How does a binder hold on to a surface where long, positively charged side chains stand among small hydrophobic patches? Covering a charge strips away its water, a cost that the new contacts have to repay. This was the problem posed to a nanobody by a largely helical site on a response regulator from Burkholderiales.

Target sequence: MQPSASVDFQAKTAAQLSVARILIADDNVDAADTLAMLLETSRYETRTAYNGEQAVELAQSFHPDLAILDINMPVMDGYEACRRLKSMDGPTPILVALTGRGQPADKALARAAGFDIHLLKPTDGGELCRLVDRALADR

Starting nanobody: QVQLVESGGGLVQSGDSLRLSCTASGRTFSYSDMGWYRQAPGKRRELVADIDEGGSTVYADSVKGRFTISRDNTKDTVYLQMNSLKPEDTAVYYCNAEVEGILRNYWGKGTQVTVSS

In silico complex, binder last:
Amino acid sequence: MQPSASVDFQAKTAAQLSVARILIADDNVDAADTLAMLLETSRYETRTAYNGEQAVELAQSFHPDLAILDINMPVMDGYEACRRLKSMDGPTPILVALTGRGQPADKALARAAGFDIHLLKPTDGGELCRLVDRALADR
Amino acid sequence: QVQLVESGGGLVQSGDSLRLSCTASGRTFSYSDMGWYRQAPGKRRELVADIDEGGSTVYADSVKGRFTISRDNTKDTVYLQMNSLKPEDTAVYYCNAEVEGILRNYWGKGTQVTVSS
């Protein structure tokens, strides 16, 4: 905190931190599972998917507040998954792209697909958790 | 919160020029990338041009040689000079800015550019 780490934290903010839902999609199973465990230590609820199609299917029942999508996934890549998530009924999750490519053209494709945040692999897990905290607090 | 305000859109004839501008306001941030995207009816939003803090640029192939992006970091403003406009350039043009450090992207509400033949 967090800017409101005092006793003046609003009850709504504290409850939202304990309830926020994060979807993680990465075809690297160990990376996805590791990130999920790290985020659960921060008291987020997580679900993991290992391709874009699974991510879109899970989002329909899980209703994530934030989704972290690797771009290069089998069956359905992260760009298409992002577009599908943005077109679903209801509140759109905050979309975070996690990619091994940082060329300007790659970032532009992610932006055009609807990603709010574009992160380059490898990303430190602590930095990613802080980014998630900030993104959810600013929504 | 960062707010992006576009201006300069309008209705013009084929061959004309327009200059778009977009100013980021609300809080003092440094912006790593600023850029322009467009969306024509029934199409996906696409890159037009992007410029990083150091002035390095990327352009869509369809606009190279006709459009020029620039930025003024002292005013947190990005510009798009659009020359030799074609009917195919008709779209809503959106400003984008990425805040340095937090890597969050912000978008303007868009400005309509219509090019009649």

All structures and binding outcomes described here were computed, and none was measured. Numbering runs sequentially along each chain and follows no antibody scheme.

In the starting model, binder Asp33, Asp50 and Glu98 formed salt bridges with target Arg111, and Asp33 and Glu98 also paired with target Lys107. The binder's CDR3 loop ran alongside target Asp116 and Ile117 and reached Arg134.

## Round 1: L103V

L103V came out far behind the starting design in the prediction. In CDR3, Leu103 had only grazed target Asp116, Ile117, His118 and Leu119, and valine kept all but the last. So small a change in contacts does not explain the drop.

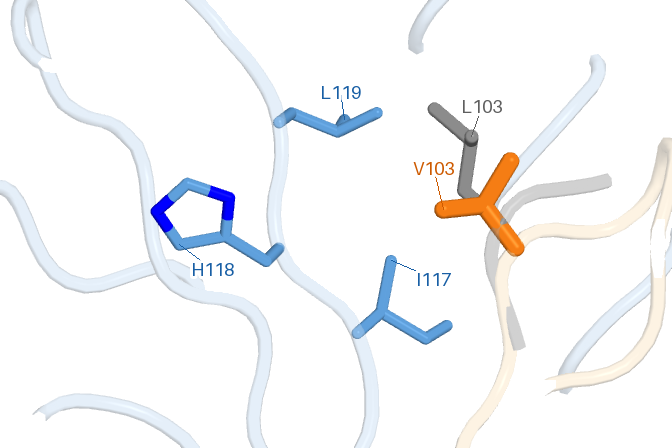
L103V beside target Ile117, His118 and Leu119, with the old side chain gray, the new one orange and target residues blue. Here and below, any dashes link polar atoms that lie close in one sampled model; some don't hold up in repeat predictions, and the text doesn't count them.

## Round 2: V58I

With V58I, computed binding went up, and this design became the running best. Both side chains at this CDR2 position rested against target Pro104. Isoleucine's extra carbon may have covered the nonpolar proline ring more fully.

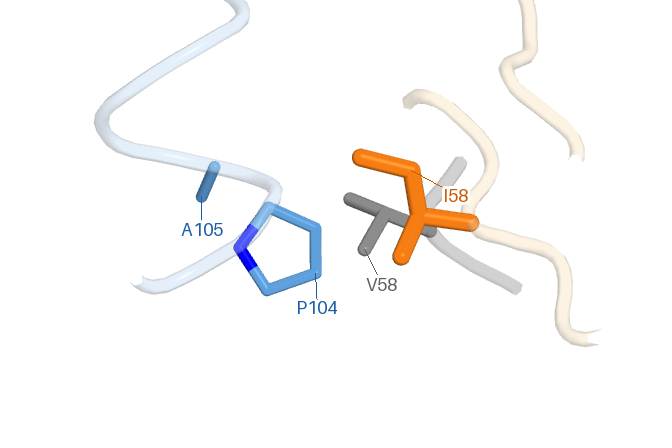
V58I beside target Pro104 and Ala105.

## Round 3: I102M/R104H

The CDR3 pair I102M/R104H fell far behind in the prediction. Binder Ile102 had leaned on target Arg134, whereas methionine found no lasting partner. Binder Arg104 had lain against target Ile117, whereas histidine only brushed Asp116. Either loss of packing could have been responsible.

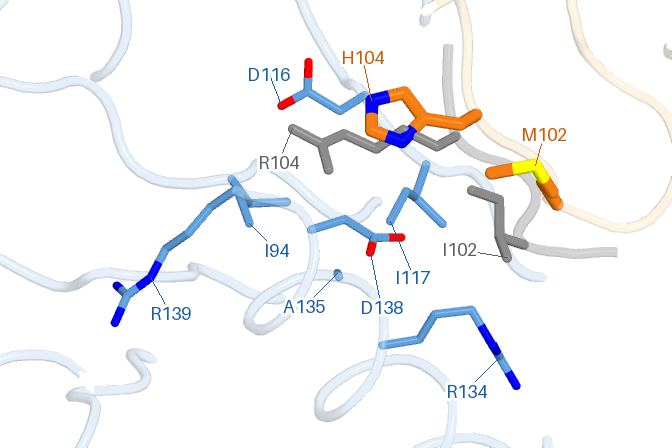
I102M/R104H with target Asp116, Ile117 and Arg134.

## Round 4: R104Y

R104Y left computed binding about level and was not kept. Tyrosine preserved the contact with target Ile117 and added one with Asp116, suggesting that this position could do without a positive charge.

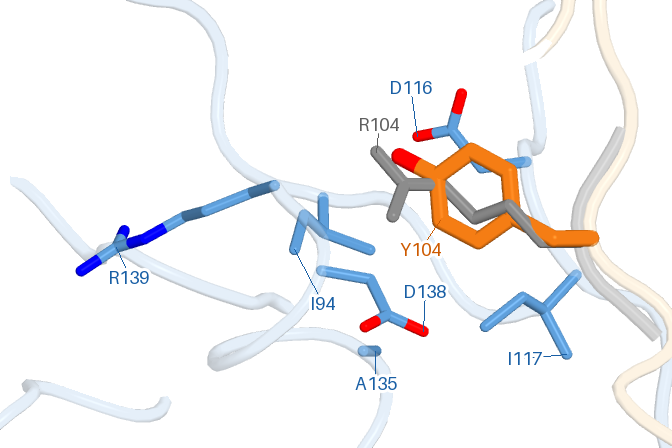
R104Y near target Asp116 and Ile117.

## Round 5: D33A

D33A sent computed binding sharply down. In CDR1, Asp33 had bridged to target Lys107 and Arg111, while alanine scarcely reached Arg111. The likely cost was the loss of a carboxylate that served both positive charges.

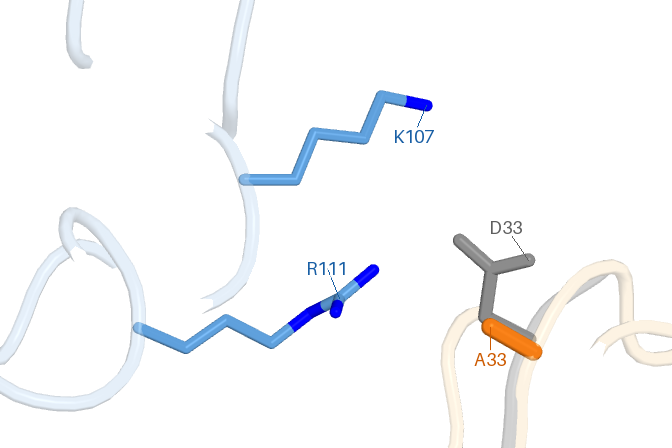
D33A with target Lys107 and Arg111.

## Round 6: L103G

L103G came out ahead in the prediction and joined V58I in the running best. Glycine kept light contact with target Asp116, Ile117 and His118, just as valine had, so contacts cannot account for their opposite outcomes. Perhaps glycine allowed a backbone shape that leucine tolerated and β-branched valine resisted.

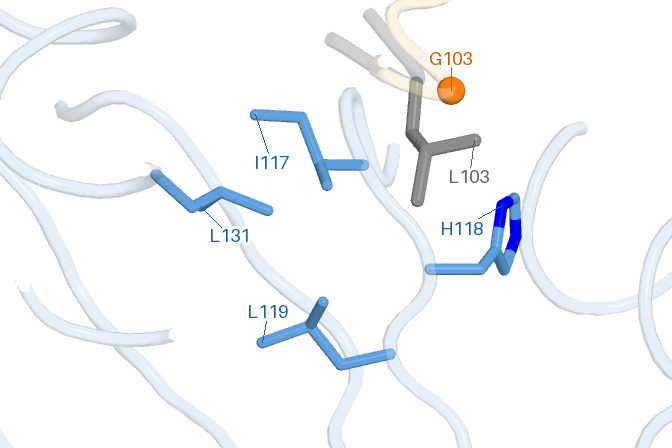
L103G near target Ile117, His118 and Leu119.

## Round 7: D33T/E98D

Computed binding dropped steeply with D33T/E98D. Binder Thr33 only skimmed target Arg111, and the shortened CDR3 acid, Asp98, still bridged to Arg111 but no longer to Lys107. Binder Asn105 also lost its hold on Arg111, although binder Tyr37 gained a hydrogen bond there. Depriving Lys107 of both acids was a plausible cause, but the blame cannot be divided between the mutations.

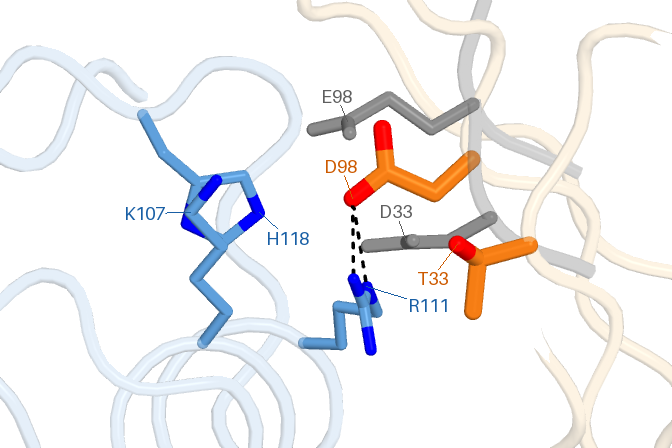
D33T/E98D with target Lys107, Arg111 and His118.

## Round 8: R104E

R104E finished far behind in the prediction. Glutamate gave up the packing against target Ile117 and made only glancing contact with Asp116, whose negative charge may have repelled it. New hydrogen bonds elsewhere, including one between the backbones of binder Gly103 and target His118, evidently did not compensate.

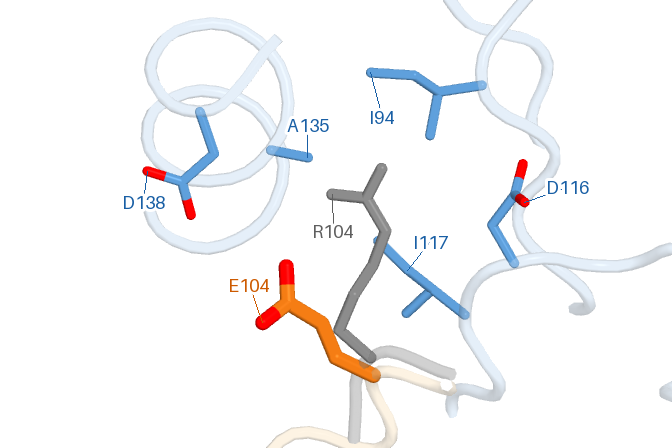
R104E near target Asp116, Ile117 and Asp138.

## Round 9: N96R

After N96R, computed binding went down by a wide margin. Asn96, at the base of CDR3, had been just within reach of target Arg111, and arginine pressed a like charge against it. Binder Asp33 and Glu98 both lost their bridges to target Lys107, suggesting that the added bulk or charge upset the wider network.

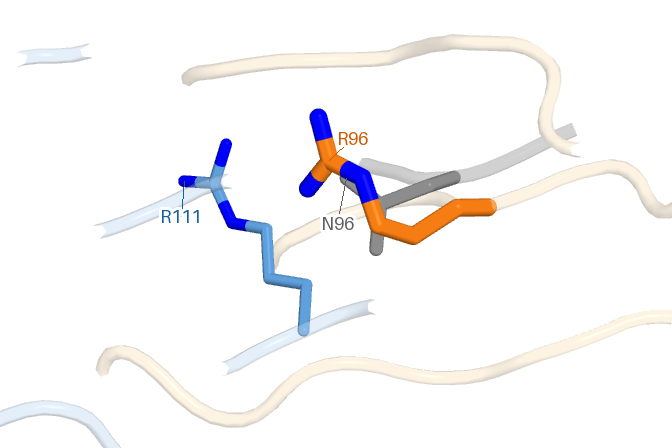
N96R beside target Arg111.

## Round 10: G101D

G101D moved ahead in the prediction and was carried forward. Glycine at this CDR3 position had made no stable contact, but aspartate formed a salt bridge with target Arg134. The gain probably came from pairing another target charge while leaving the existing bridges intact.

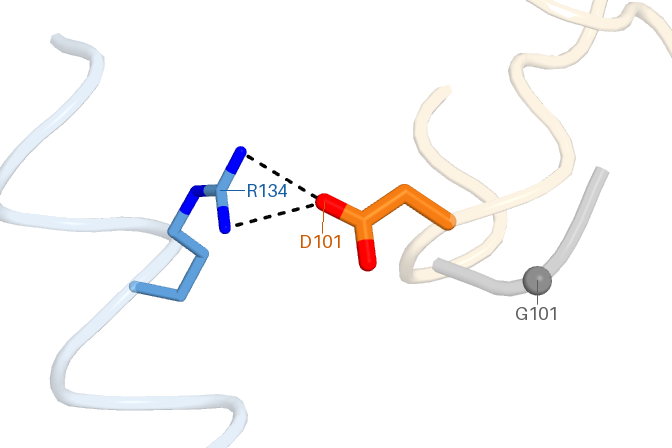
G101D beside target Arg134.

## Round 11: R104Y

Tried on the updated running best, R104Y again drew level in the prediction and was set aside. By now binder Arg104 lay against target Ile94 and Ile117 and hydrogen-bonded to the backbone of Ala135. Tyrosine instead packed against Asp116 and Ile117, apparently an even trade.

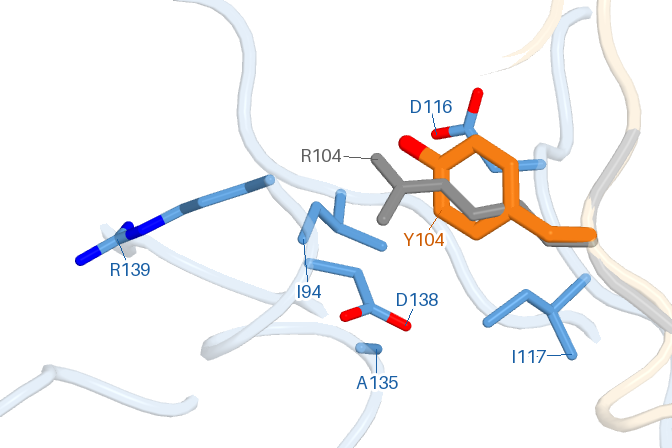
R104Y among target Ile94, Asp116, Ile117 and Ala135.

## Round 12: E98S

E98S brought computed binding far down. Serine offered a hydrogen bond to target Arg111 in place of glutamate's salt bridges to Lys107 and Arg111. The bridges from binder Asp33 to target Lys107 and from binder Asp101 to target Arg134 vanished too, so Glu98 may have helped to position other parts of the interface.

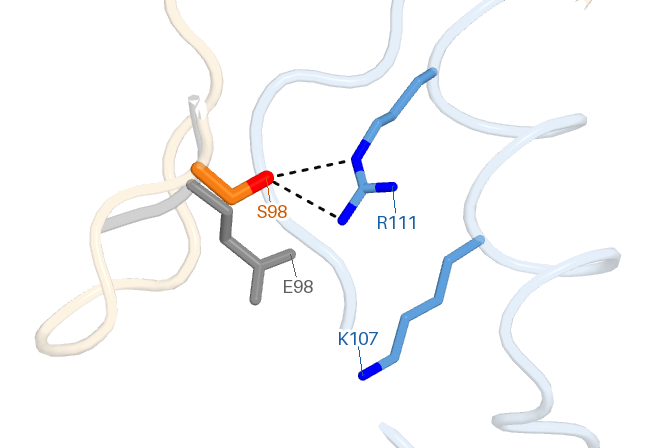
E98S with target Lys107 and Arg111.

## Round 13: R104H

On its own, R104H came out behind in the prediction. Histidine lost arginine's contacts with target Ile94 and Ala135 and settled against Asp116 and Ile117. Tyrosine had done the same without penalty, so the smaller, fairly polar imidazole ring may have packed less well.

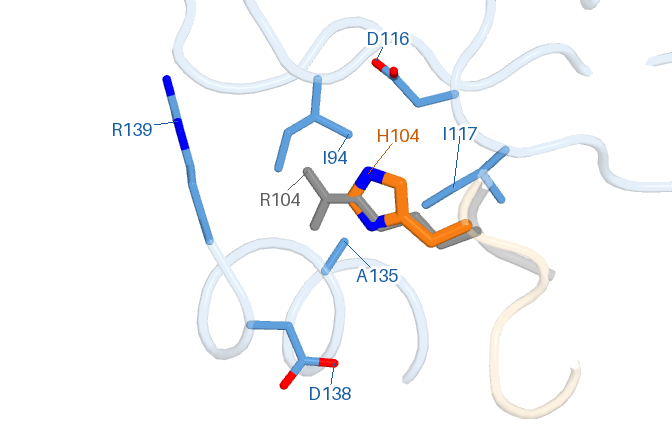
R104H among target Ile94, Asp116, Ile117 and Ala135.

## Round 14: D101L

With D101L, computed binding fell heavily. Leucine could not replace the salt bridge to target Arg134 and found no consistent contact, while binder Ile102 slipped off target Ala135. This supported the inference that aspartate had helped through its charge more than its size.

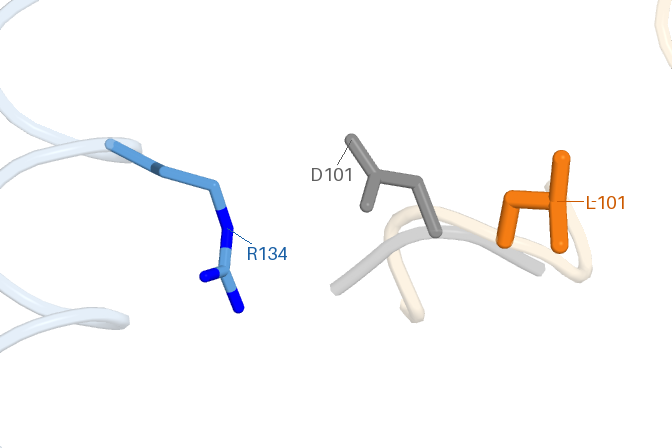
D101L beside target Arg134.

## Round 15: I102T/G103L

I102T/G103L roughly tied with the running best in the prediction and was not adopted. Binder Ile102 had nestled against target Leu131, Arg134 and Ala135, whereas threonine only grazed the first two. The restored leucine added faint contacts with target Leu119 and Leu131. Binder Asp101 lost its salt bridge, and binder Arg104 its hydrogen bond to Ala135. The contacts leave unexplained why these losses cost so little.

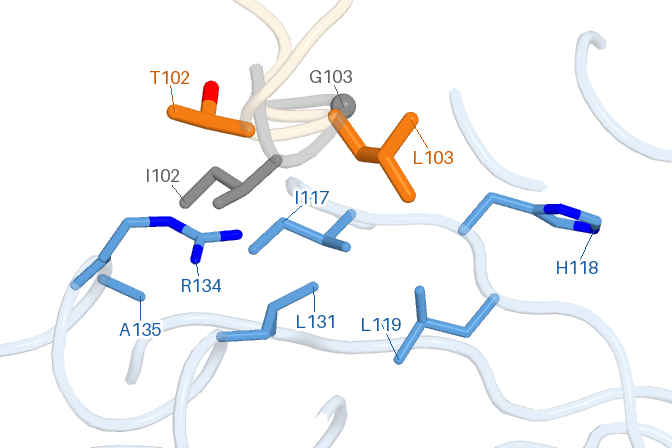
I102T/G103L with target Leu119, Leu131, Arg134 and Ala135.

## Round 16: V99S/R104F

Computed binding rose with V99S/R104F, and both mutations entered the running best. Neither valine nor serine at CDR3 position 99 engaged the target steadily. Phenylalanine, like tyrosine, traded arginine's contacts for packing against target Asp116 and Ile117, and binder Tyr37 gained a hydrogen bond to target Arg111. A more hydrophobic ring may have suited Ile117, or serine may have altered the loop, but neither mutation was tested alone.

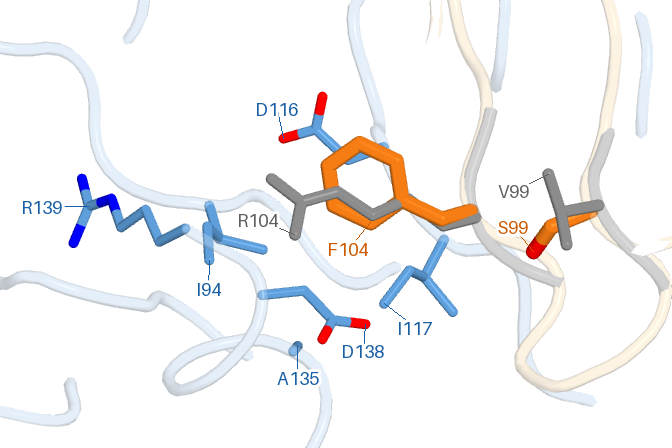
V99S/R104F with target Ile94, Asp116 and Ile117.

## Round 17: N96Y

N96Y landed far behind in the prediction. Where asparagine had hardly touched target Arg111, tyrosine packed against it and formed a hydrogen bond. However, binder Asp33 lost its packing there, and the hydrogen bond from binder Tyr37 moved to the backbone of target Ala108. As with arginine, a large residue at position 96 seemed to disturb its neighbours.

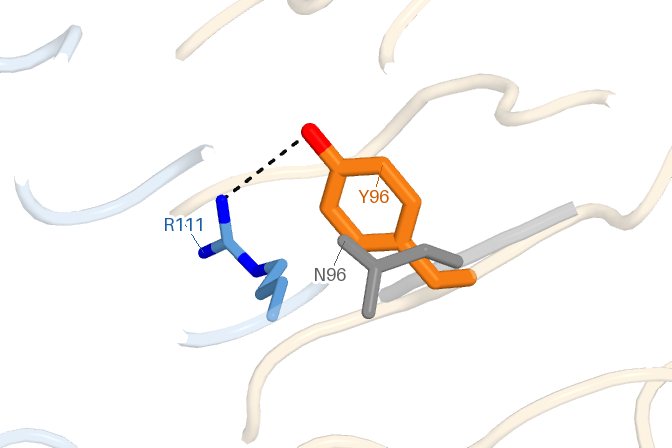
N96Y beside target Arg111.

## What the predictions favor

The best design overall came from round 16 and carried V58I/V99S/G101D/L103G/R104F. It came out far ahead of the start in the prediction, and its interface was modelled with confidence.

Final nanobody: QVQLVESGGGLVQSGDSLRLSCTASGRTFSYSDMGWYRQAPGKRRELVADIDEGGSTIYADSVKGRFTISRDNTKDTVYLQMNSLKPEDTAVYYCNAESEDIGFNYWGKGTQVTVSS

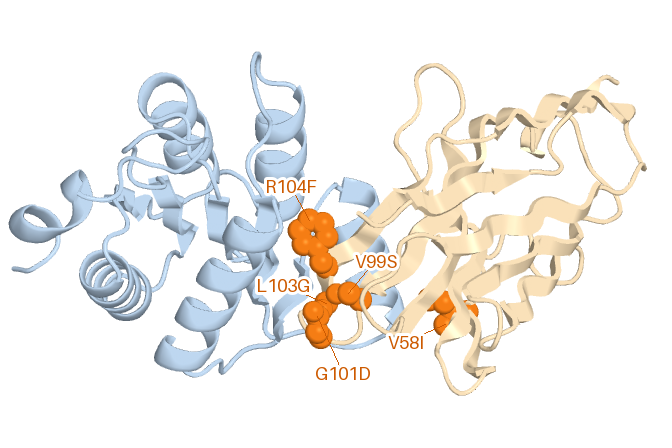
The final complex, with the target pale blue, the binder pale orange and side chains that differ from the start as orange spheres.

The predictions favored acids facing the target's positive charges: binder Asp33 and Glu98 for target Lys107 and Arg111, and binder Asp101 for target Arg134. Binder Tyr37, Asp50, Asn105 and Trp107 completed the surroundings of Arg111, and binder Arg44 paired with target Glu80, though none of these was varied.

Away from the charges, the preferred binder residues were isoleucine at 58 against target Pro104, and glycine at 103. At binder position 104, against target Ile117, arginine and tyrosine served about equally, and phenylalanine did well in company with Ser99. Binder Ile102 packed along the helix bearing target Arg134, but its own contribution was never isolated.

The changes to avoid, by these predictions, were removing the acids at binder positions 33, 98 or 101, placing valine at 103, placing glutamate or histidine at 104, and crowding target Arg111 with a bulky side chain at binder position 96.